Researcher: The starting design is an 87-residue minibinder against a bacterial molybdopterin synthase catalytic subunit.

Target: MKNFAITQEEIEIQRLIEWVKDPNCGAVCTFMGTVRELTNGKRTLYLEYEAYQEMAEKMLERIGNEVLEKFQCRKIAMVHRVGRLDTEEVAVGIAVSAPHRKDAFEACRYAIDRVKEFVPIWKKEYREDGSFWVECTCSESR

Starting design: MIEREYKAGPTTIRYRVDEEGPSLQFSAIEEEDGRRVLFWYTMRLNGFSDEEIAGYIAWTISRLREDPDLREAFVETIRRAGERAAQ

Predicted structure:
Amino acid sequence: MKNFAITQEEIEIQRLIEWVKDPNCGAVCTFMGTVRELTNGKRTLYLEYEAYQEMAEKMLERIGNEVLEKFQCRKIAMVHRVGRLDTEEVAVGIAVSAPHRKDAFEACRYAIDRVKEFVPIWKKEYREDGSFWVECTCSESR
Amino acid sequence: MIEREYKAGPTTIRYRVDEEGPSLQFSAIEEEDGRRVLFWYTMRLNGFSDEEIAGYIAWTISRLREDPDLREAFVETIRRAGERAAQ
């Protein structure tokens, strides 16, 4: 399994969990970013995500290495789906294993924040009132 | 150092390799109150090869040229990113 991937297929979070499990880790933390139906009172019918797969996968790997360097965690996997997603579908999945729960939580939160800040994944929202490209994530945090 | 420049409508992408490594600067010019205002942000790409960066640039330029709505939304992205960096 690639532990840092861009995929057109549904994300199977259990595969990420199995990949990161480790006999010396007492915690696994996951994050799933899902498609919401209502955003600021407007109904989202569906989304389309785009990314340059080769670069985006390496950017996910770079973030994964940052996490392993900054936190006491053992393994991390991150997958982002592209293409059309309907409401409630999973756009991004992250799994982190660590010896203890605090490190797992902190690493997982850091990972998703960095993905949103660094990885250029473009989103087009198809709403009841039209379609709109939404902010790219190509900026550094302060 | 090495510097290459690419344009797609109001967006300019500048690839530079200096002593801190490779980077991409995204810039756009907007008019505000009769003045031209330049917004930009920089993406550091240490650890990426020239070929990987070139592929990303080519893909980005192609998408911006193909889709006018994306091209306009990307200008707004640059403006917001530049404003956050300035704070």
């Amino acid at each position: 399994m690639k532990n840092f991937a861009i995929t057109q297929e549904e994300i199977e979070i259990q595969r990420l969990i199995e990949w990161v499990k480790d006999p010396n880790c007492g915690a696994v933390c996951t994050f799933m970013g899902t498609v919401r139906e209502l955003t600021n009172g407007k109904r989202t019918l569906y989304l389309e995500y785009e990314a340059y797969q080769e670069m985006a996968e390496k950017m996910l790997e770079r973030i994964g290495n940052e996490v392993l360097e900054k936190f006491q965690c053992r393994k991390i996997a991150m997958v982002h789906r592209v293409g059309r997603l309907d409401t409630e579908e999973v756009a991004v999945g992250i799994a982190v294993s660590a010896p203890h729960r605090k490190d797992a939580f902190e690493a997982c939160r850091y990972a998703i924040d960095r993905v949103k800040e660094f990885v250029p994944i473009w989103k087009k929202e198809y709403r009841e009132d039209g379609s709109f490209w939404v902010e790219c994530t190509c900026s550094e945090s302060r | 150092m090495i510097e290459r420049e690419y344009k797609a409508g109001p967006t300019t992408i500048r690839y530079r390799v200096d002593e801190e490594g490779p980077s991409l600067q995204f810039s756009a010019i907007e008019e505000e109150d009769g003045r031209r205002v330049l917004f930009w942000y920089t993406m550091r790409l240490n650890g990426f090869s020239d070929e990987e960066i070139a592929g990303y640039i080519a893909w980005t330029i192609s998408r911006l040229r193909e889709d006018p709505d994306l091209r306009e939304a990307f200008v707004e992205t640059i403006r917001r990113a530049g404003e956050r960096a300035a704070q």

How does it sit on the target?

Modeller: Every structure and outcome here is computed, not measured in an assay. The binder mainly uses two helices and their neighbouring loops. Its loop residue F48 rests against target M55, K58, M59 and R62. On helix 1, Y56 and W59 meet target Y52, while E52 and R63 form salt bridges with target K58 and E50, respectively. In the next loop, D67 hydrogen-bonds to target W133. Helix 2 covers target W122 and W133 with L70, A73 and F74, then runs along the target's tail to R142.

Researcher: Does combining Y41P, F48Y, T77V and R84E improve binding?

Modeller: No, predicted binding is far worse. Binder Y41 originally touches target C138, T77 hydrogen-bonds to the backbone of target C136, and R84 contacts target R142. The candidate has no reliable pose, so its contacts are unknown. Proline may disrupt the binder's strand 4, and Y48 may bring a hydroxyl into a methionine-rich patch, but neither is isolated.

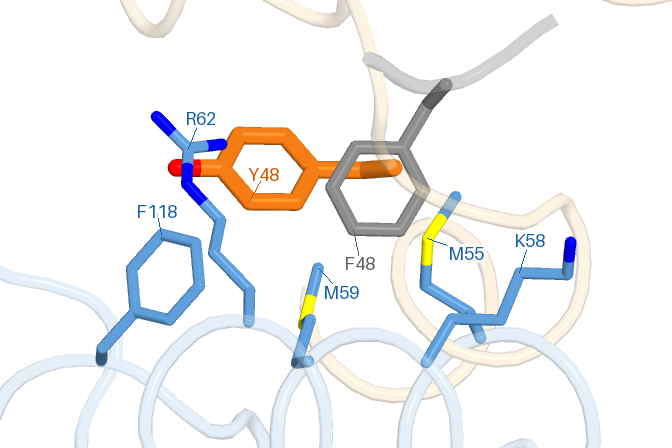
F48Y laid onto the earlier pose, with the old side chain gray, the new one orange, and target M55, K58, M59, R62 and F118 blue. Here and below, any dashes link polar atoms that lie close in one sampled model; a bond that most other predictions lack is treated as absent in the text.

Researcher: Should G55Y go into the affinity-maturation round?

Modeller: No; it seems to undermine predicted binding severely. Binder G55, on helix 1, only grazes target Y52, and with tyrosine there the binder cannot be placed with confidence. Glycine has no side chain, so a plausible reading is that the gap is too narrow for an aromatic ring.

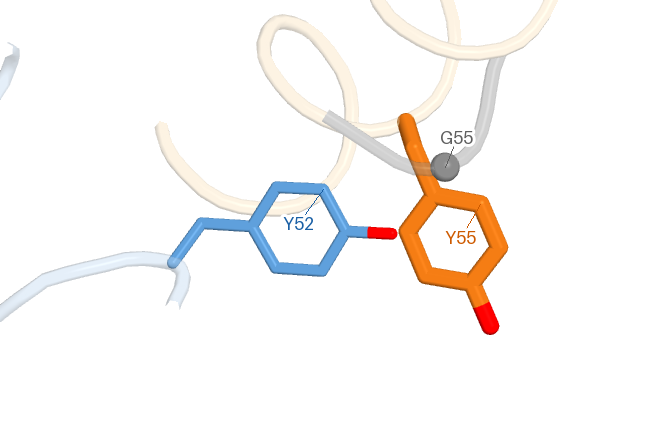
G55Y beside target Y52.

Researcher: How would you tag Y41P, N46D, D67N and A85V together: better, worse or tie?

Modeller: Worse, as modelled. The pose shifts, and none of these positions keeps a steady contact. Binder Y41's packing against target C138 goes, as do N46's backbone hydrogen bond to target R62, D67's hydrogen bond to target W133 and A85's faint touch on target R142. The shift could stem from any of the mutations.

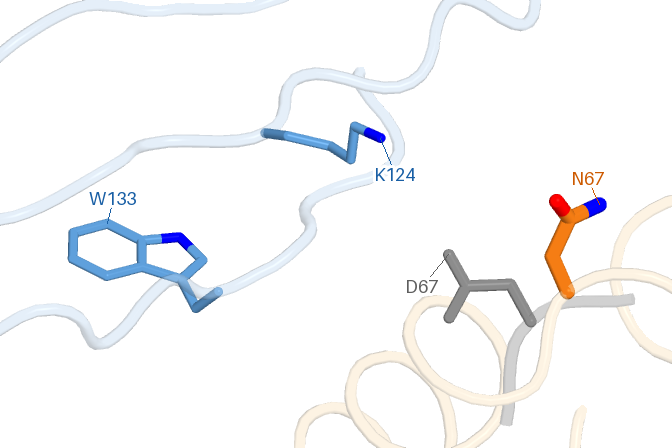
D67N with target K124 and W133.

Researcher: Do W59F, L70I and R84A improve binding?

Modeller: No, they make computed binding much worse. In the running best, W59 lies against target A51, Y52 and W122, L70 against target W122 and W133, and R84 against target R142. No dependable pose emerges for the candidate. A smaller ring at 59 and a differently branched chain at 70 may fit that aromatic surface poorly, though trimming R84 could also matter.

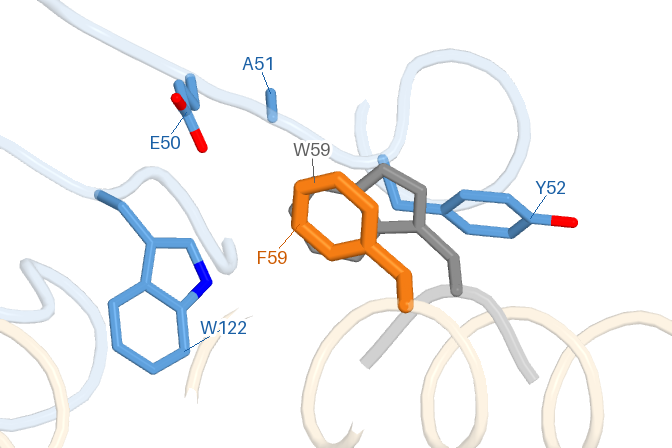
W59F among target E50, A51, Y52 and W122.

Researcher: Should R44D, L45M, D69G and A81R go into maturation?

Modeller: Yes; they seem to boost predicted binding, and this becomes the running best. All four original residues only brush the target. Now binder D44 makes a salt bridge and a backbone hydrogen bond with target R62, and M45 settles against target M55. Binder R81 pairs with target E135 and hydrogen-bonds to target T137 and the backbone of E117, while G69 stays marginal. Elsewhere, binder R63 and T77 gain packing against target E50 and E135, respectively. Better charge matching probably helps, but the credit belongs to the set.

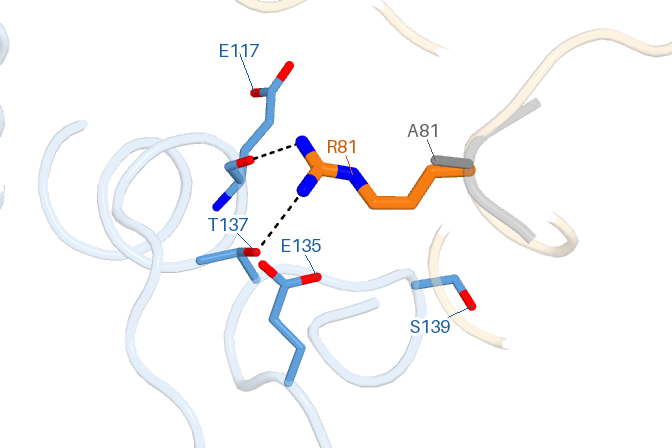
A81R with target E117, E135, T137 and S139.

Researcher: Better, worse or tie for W59F, D67N, L70V and R80E?

Modeller: Worse, by a large predicted margin. Binder W59 spans target E50, A51, Y52 and W122, whereas F59 reaches only Y52. V70 keeps target W133 but loses W122, and N67 gives up the hydrogen bond to W133. Binder R80's contact with target C138 becomes a glancing one between E80 and target S139, and M45 comes off target M55. The smaller hydrophobic side chains appear to leave the interface underfilled.

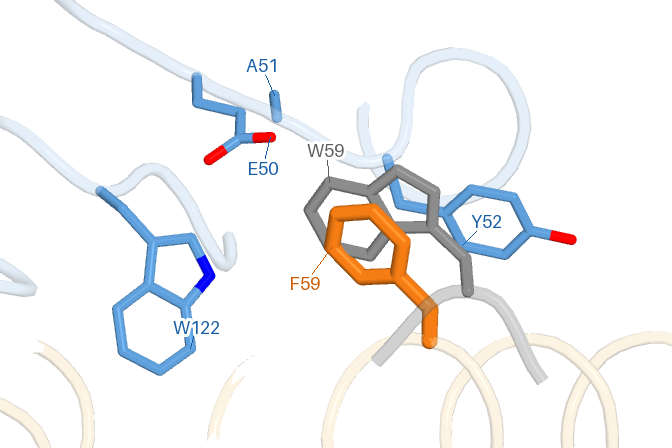
W59F against target E50, A51, Y52 and W122.

Researcher: Does binding improve with D44E, R63H and G69F?

Modeller: No, it is predicted to be far worse. The running best has salt bridges from D44 to target R62 and from R63 to target E50, with G69 just skimming target W133. The candidate's placement is too uncertain to read. Histidine, shorter and mostly neutral, would struggle to replace arginine's bridge, and phenylalanine might crowd the tryptophan.

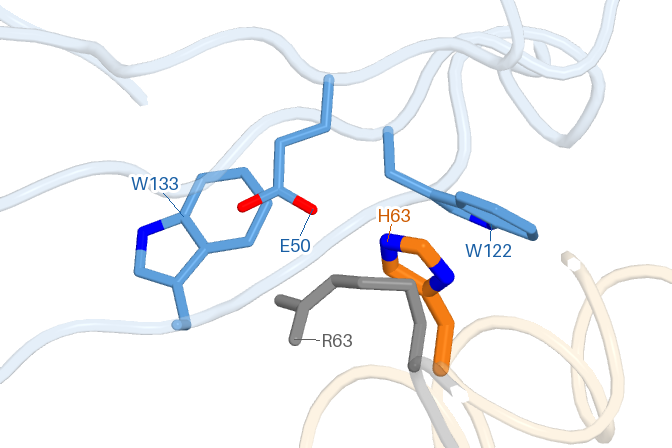
R63H near target E50, W122 and W133.

Researcher: Do E52S, G55A and T77S belong in the maturation round?

Modeller: Yes; modelled binding improves, and they join the running best. Binder E52's salt bridge with target K58 gives way to hydrogen bonds from S52 to target E54 and K58. A55 rests on target Y52, which glycine hardly reaches, suggesting room for a methyl group though not a ring. Binder T77 only leans on target E135, while S77 also hydrogen-bonds to it and touches target W122. Their separate contributions are unresolved.

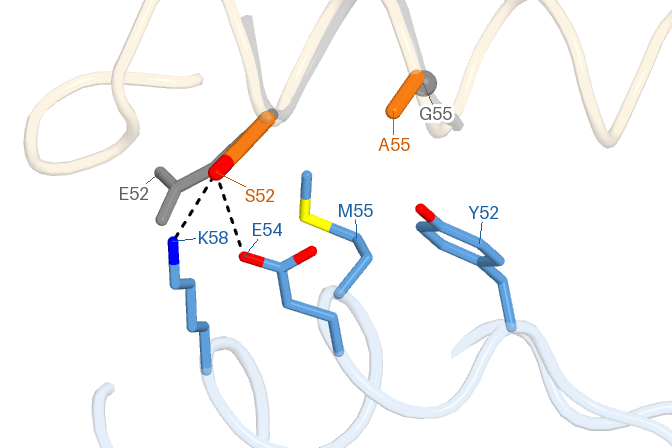
E52S and G55A with target Y52, E54, M55 and K58.

Researcher: Which tag fits D44R, S52E, A55G and G69D?

Modeller: Worse, and greatly so in the prediction. All four restore starting residues. Binder G55 loses alanine's packing against target Y52, and E52 trades serine's hydrogen bonds for the old bridge to target K58. Position 44 keeps its backbone hydrogen bond to target R62, and 69 still scarcely meets target W133. These modest changes don't fully explain the drop, although placing R44 near another arginine may contribute.

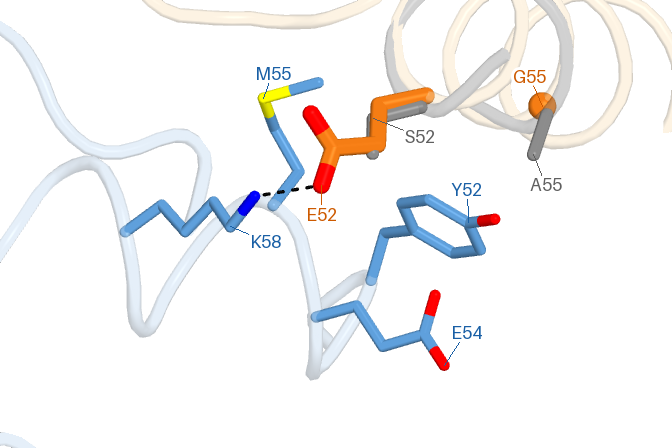
S52E and A55G with target Y52, E54, M55 and K58.

Researcher: Does the set M45Q, F48Y, D67E and L70M improve binding?

Modeller: No, expected binding falls steeply. Binder M45 and F48 normally share target M55 and M59, while D67 and L70 hold target W133. This candidate has no trustworthy pose. Glutamine and tyrosine add polarity at the methionine patch, and glutamate may overreach aspartate's hydrogen bond, so both regions could suffer.

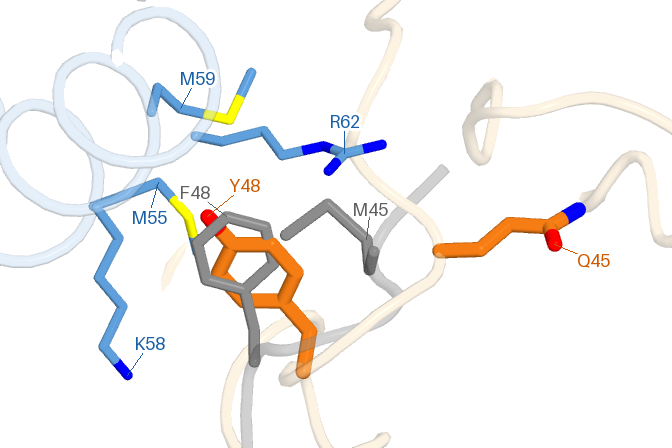
F48Y and M45Q beside target M55, K58, M59 and R62.

Researcher: Should Y56W go into the round?

Modeller: Yes; it seems to strengthen predicted binding, and it enters the running best. Binder Y56, on helix 1, contacts target Y52, M55 and P120. Tryptophan keeps these and also reaches target M59, so the larger ring probably fills this hydrophobic patch more completely. Binder S77 loses its packing against target E135 but keeps the hydrogen bond. Here the gain traces to a single mutation.

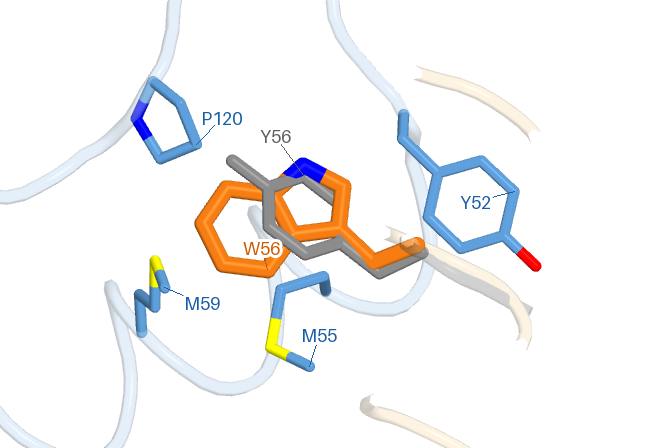
Y56W among target Y52, M55, M59 and P120.

Researcher: Tag the candidate with D67H, L70M, A73Y and S77N.

Modeller: Far worse, as computed. In the running best, D67, L70 and A73 gather around target W133, the latter two also meeting target W122, and S77 hydrogen-bonds to target E135. With no credible pose for the candidate, I can only infer that these bulkier or longer side chains keep helix 2 from lying close.

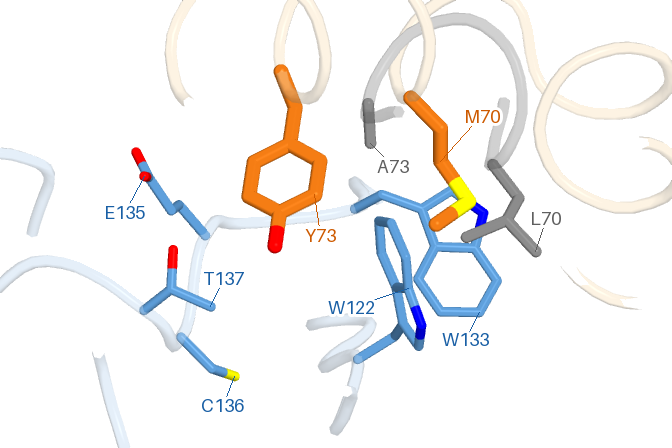
A73Y and L70M near target W122, W133 and E135.

Researcher: Does D67L alone improve binding?

Modeller: No, it makes predicted binding much worse. Aspartate in this binder loop both touches target W133 and hydrogen-bonds to it. Leucine, similar in shape but nonpolar, keeps only the touch, and binder R63 also loses its packing against target E50. Hydrophobic contact seems insufficient here; the carboxylate may anchor the loop and help position the end of helix 1.

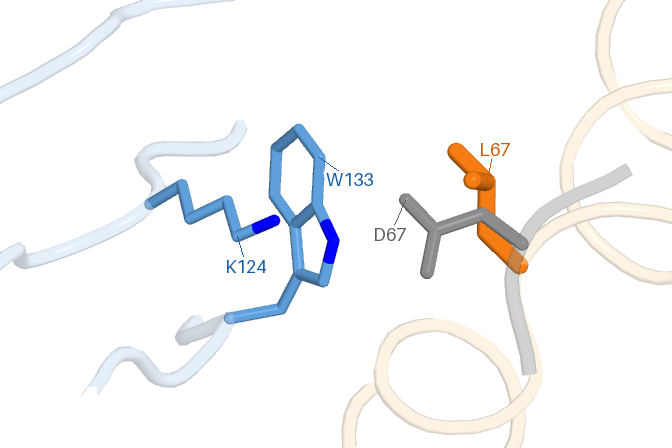
D67L with target K124 and W133.

Researcher: Should F39Y go into maturation?

Modeller: Optional; predicted binding seems about the same, and the running best keeps F39. Neither ring at this strand 4 position makes a lasting target contact, so the added hydroxyl presumably has little to act on.

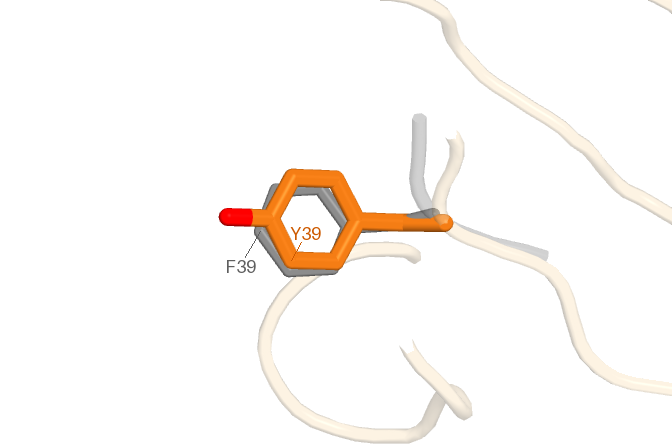
F39Y, with no target residue close enough to draw.

Researcher: Is N46W with W56E and R63Y better, worse or a tie?

Modeller: Worse, with a large modelled loss. Binder N46 only brushes target R62, but W56 covers target Y52, M55, M59 and P120, and R63 pairs with target E50. The candidate finds no convincing pose. Glutamate would put a charge into a hydrophobic patch, and tyrosine cannot form arginine's salt bridge; either could be costly.

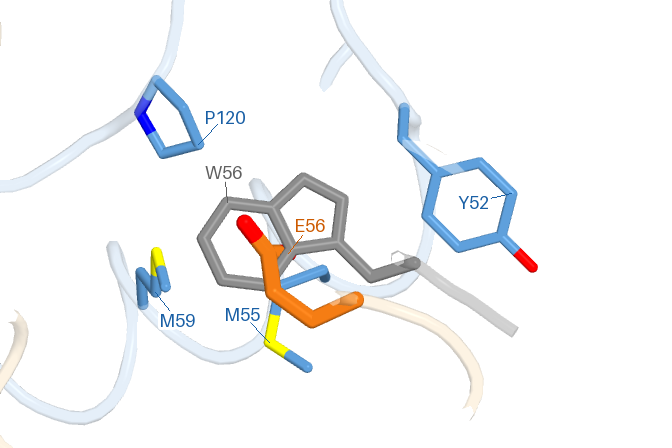
W56E laid onto the earlier pose, with target Y52, M55, M59 and P120.

Researcher: Does G82A improve binding?

Modeller: No, it's roughly neutral in the prediction and is not carried forward. Alanine generally suits a helix better than glycine does, but this spot on the binder's helix 2 has no consistent target contact with either.

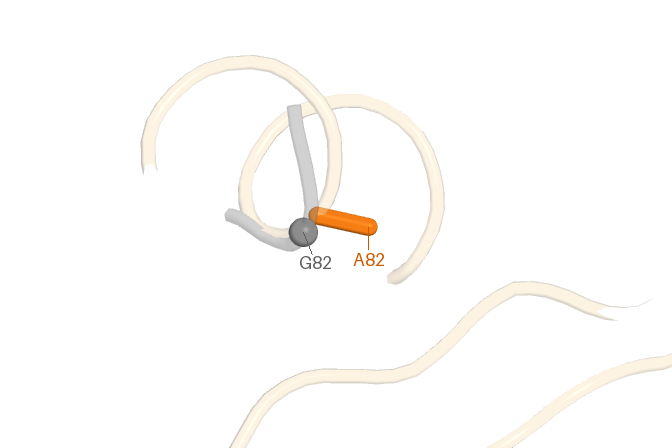
G82A, with no target residue near enough to show.

Researcher: Should D44R, A55G, I61M and G69E go into the round?

Modeller: No; they seem to weaken computed binding sharply. Binder R44 keeps the backbone hydrogen bond to target R62 but loses the salt bridge, and G55 hardly reaches target Y52. Position 61 stays off the interface. Binder W56, R63 and A73 also lose packing against target M59, E50 and W122, respectively. E69 gains a salt bridge to target K124, apparently too little to compensate.

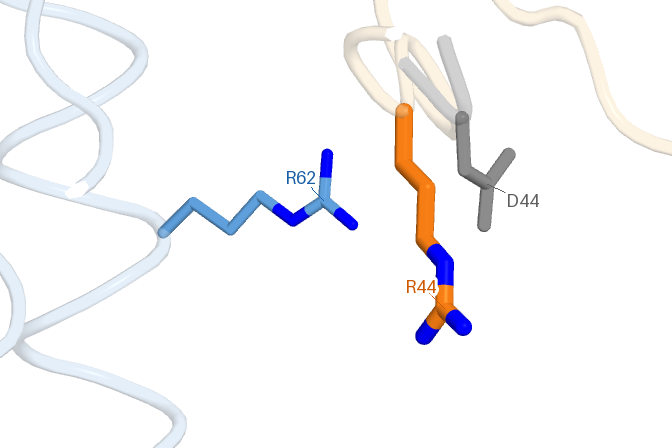
D44R beside target R62.

Researcher: What tag goes on M43R, D67N, G69D and S77T?

Modeller: Worse, by a wide predicted margin. Binder M43 lies against target F118, whereas R43 hydrogen-bonds to that residue's backbone and bridges to target E135. D69 gains a bridge to target K124 and packing against W133. However, N67 lets go of target W133, T77 touches target E135 without serine's hydrogen bond, D44 loses its backbone bond to target R62, and A73 leaves target W122. The new salt bridges apparently don't offset those losses.

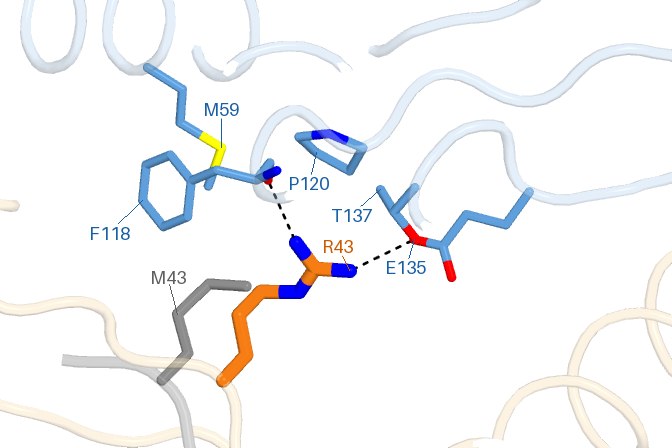
M43R with target M59, F118, P120, E135 and T137.

Researcher: Which design is best overall?

Modeller: The one carrying R44D, L45M, E52S, G55A, Y56W, D69G, T77S and A81R. Its predicted binding is far better than the starting design's, and its interface is modelled with confidence.

Final design: MIEREYKAGPTTIRYRVDEEGPSLQFSAIEEEDGRRVLFWYTMDMNGFSDESIAAWIAWTISRLREDPGLREAFVESIRRRGERAAQ

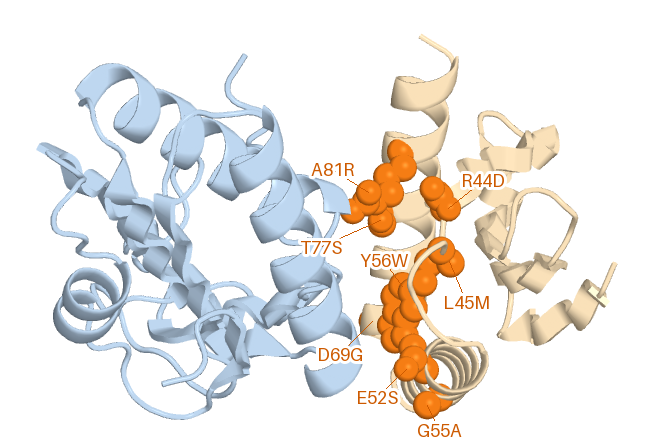
The whole final complex, with the target pale blue, the binder pale orange and side chains that differ from the start as orange spheres.

Researcher: What does this target want from a binder?

Modeller: The predictions favor close hydrophobic cover over two patches. Around target Y52, M55, M59 and P120, that means binder M45, F48, W56 and W59, with a small alanine at 55 and M43 against nearby target F118. Over target W122 and W133, it means binder L70, A73 and F74, with D67 supplying a hydrogen bond. Around these patches they favor matched polar partners: binder D44 for target R62, R63 for target E50, and S77, R80 and R81 for target E135.

Single mutations give the firmest lessons for the binder: prefer tryptophan to tyrosine at 56, keep aspartate over leucine at 67, and avoid a bulky ring at 55. Grouped mutations argue more tentatively against proline at 41, arginine at 44, added polarity at 45, 48 or 56, smaller side chains at 59 and 70, and bulk at 73. Conservative changes away from the interface make little predicted difference, and extra salt bridges are not favored when established packing and hydrogen bonds are lost alongside them.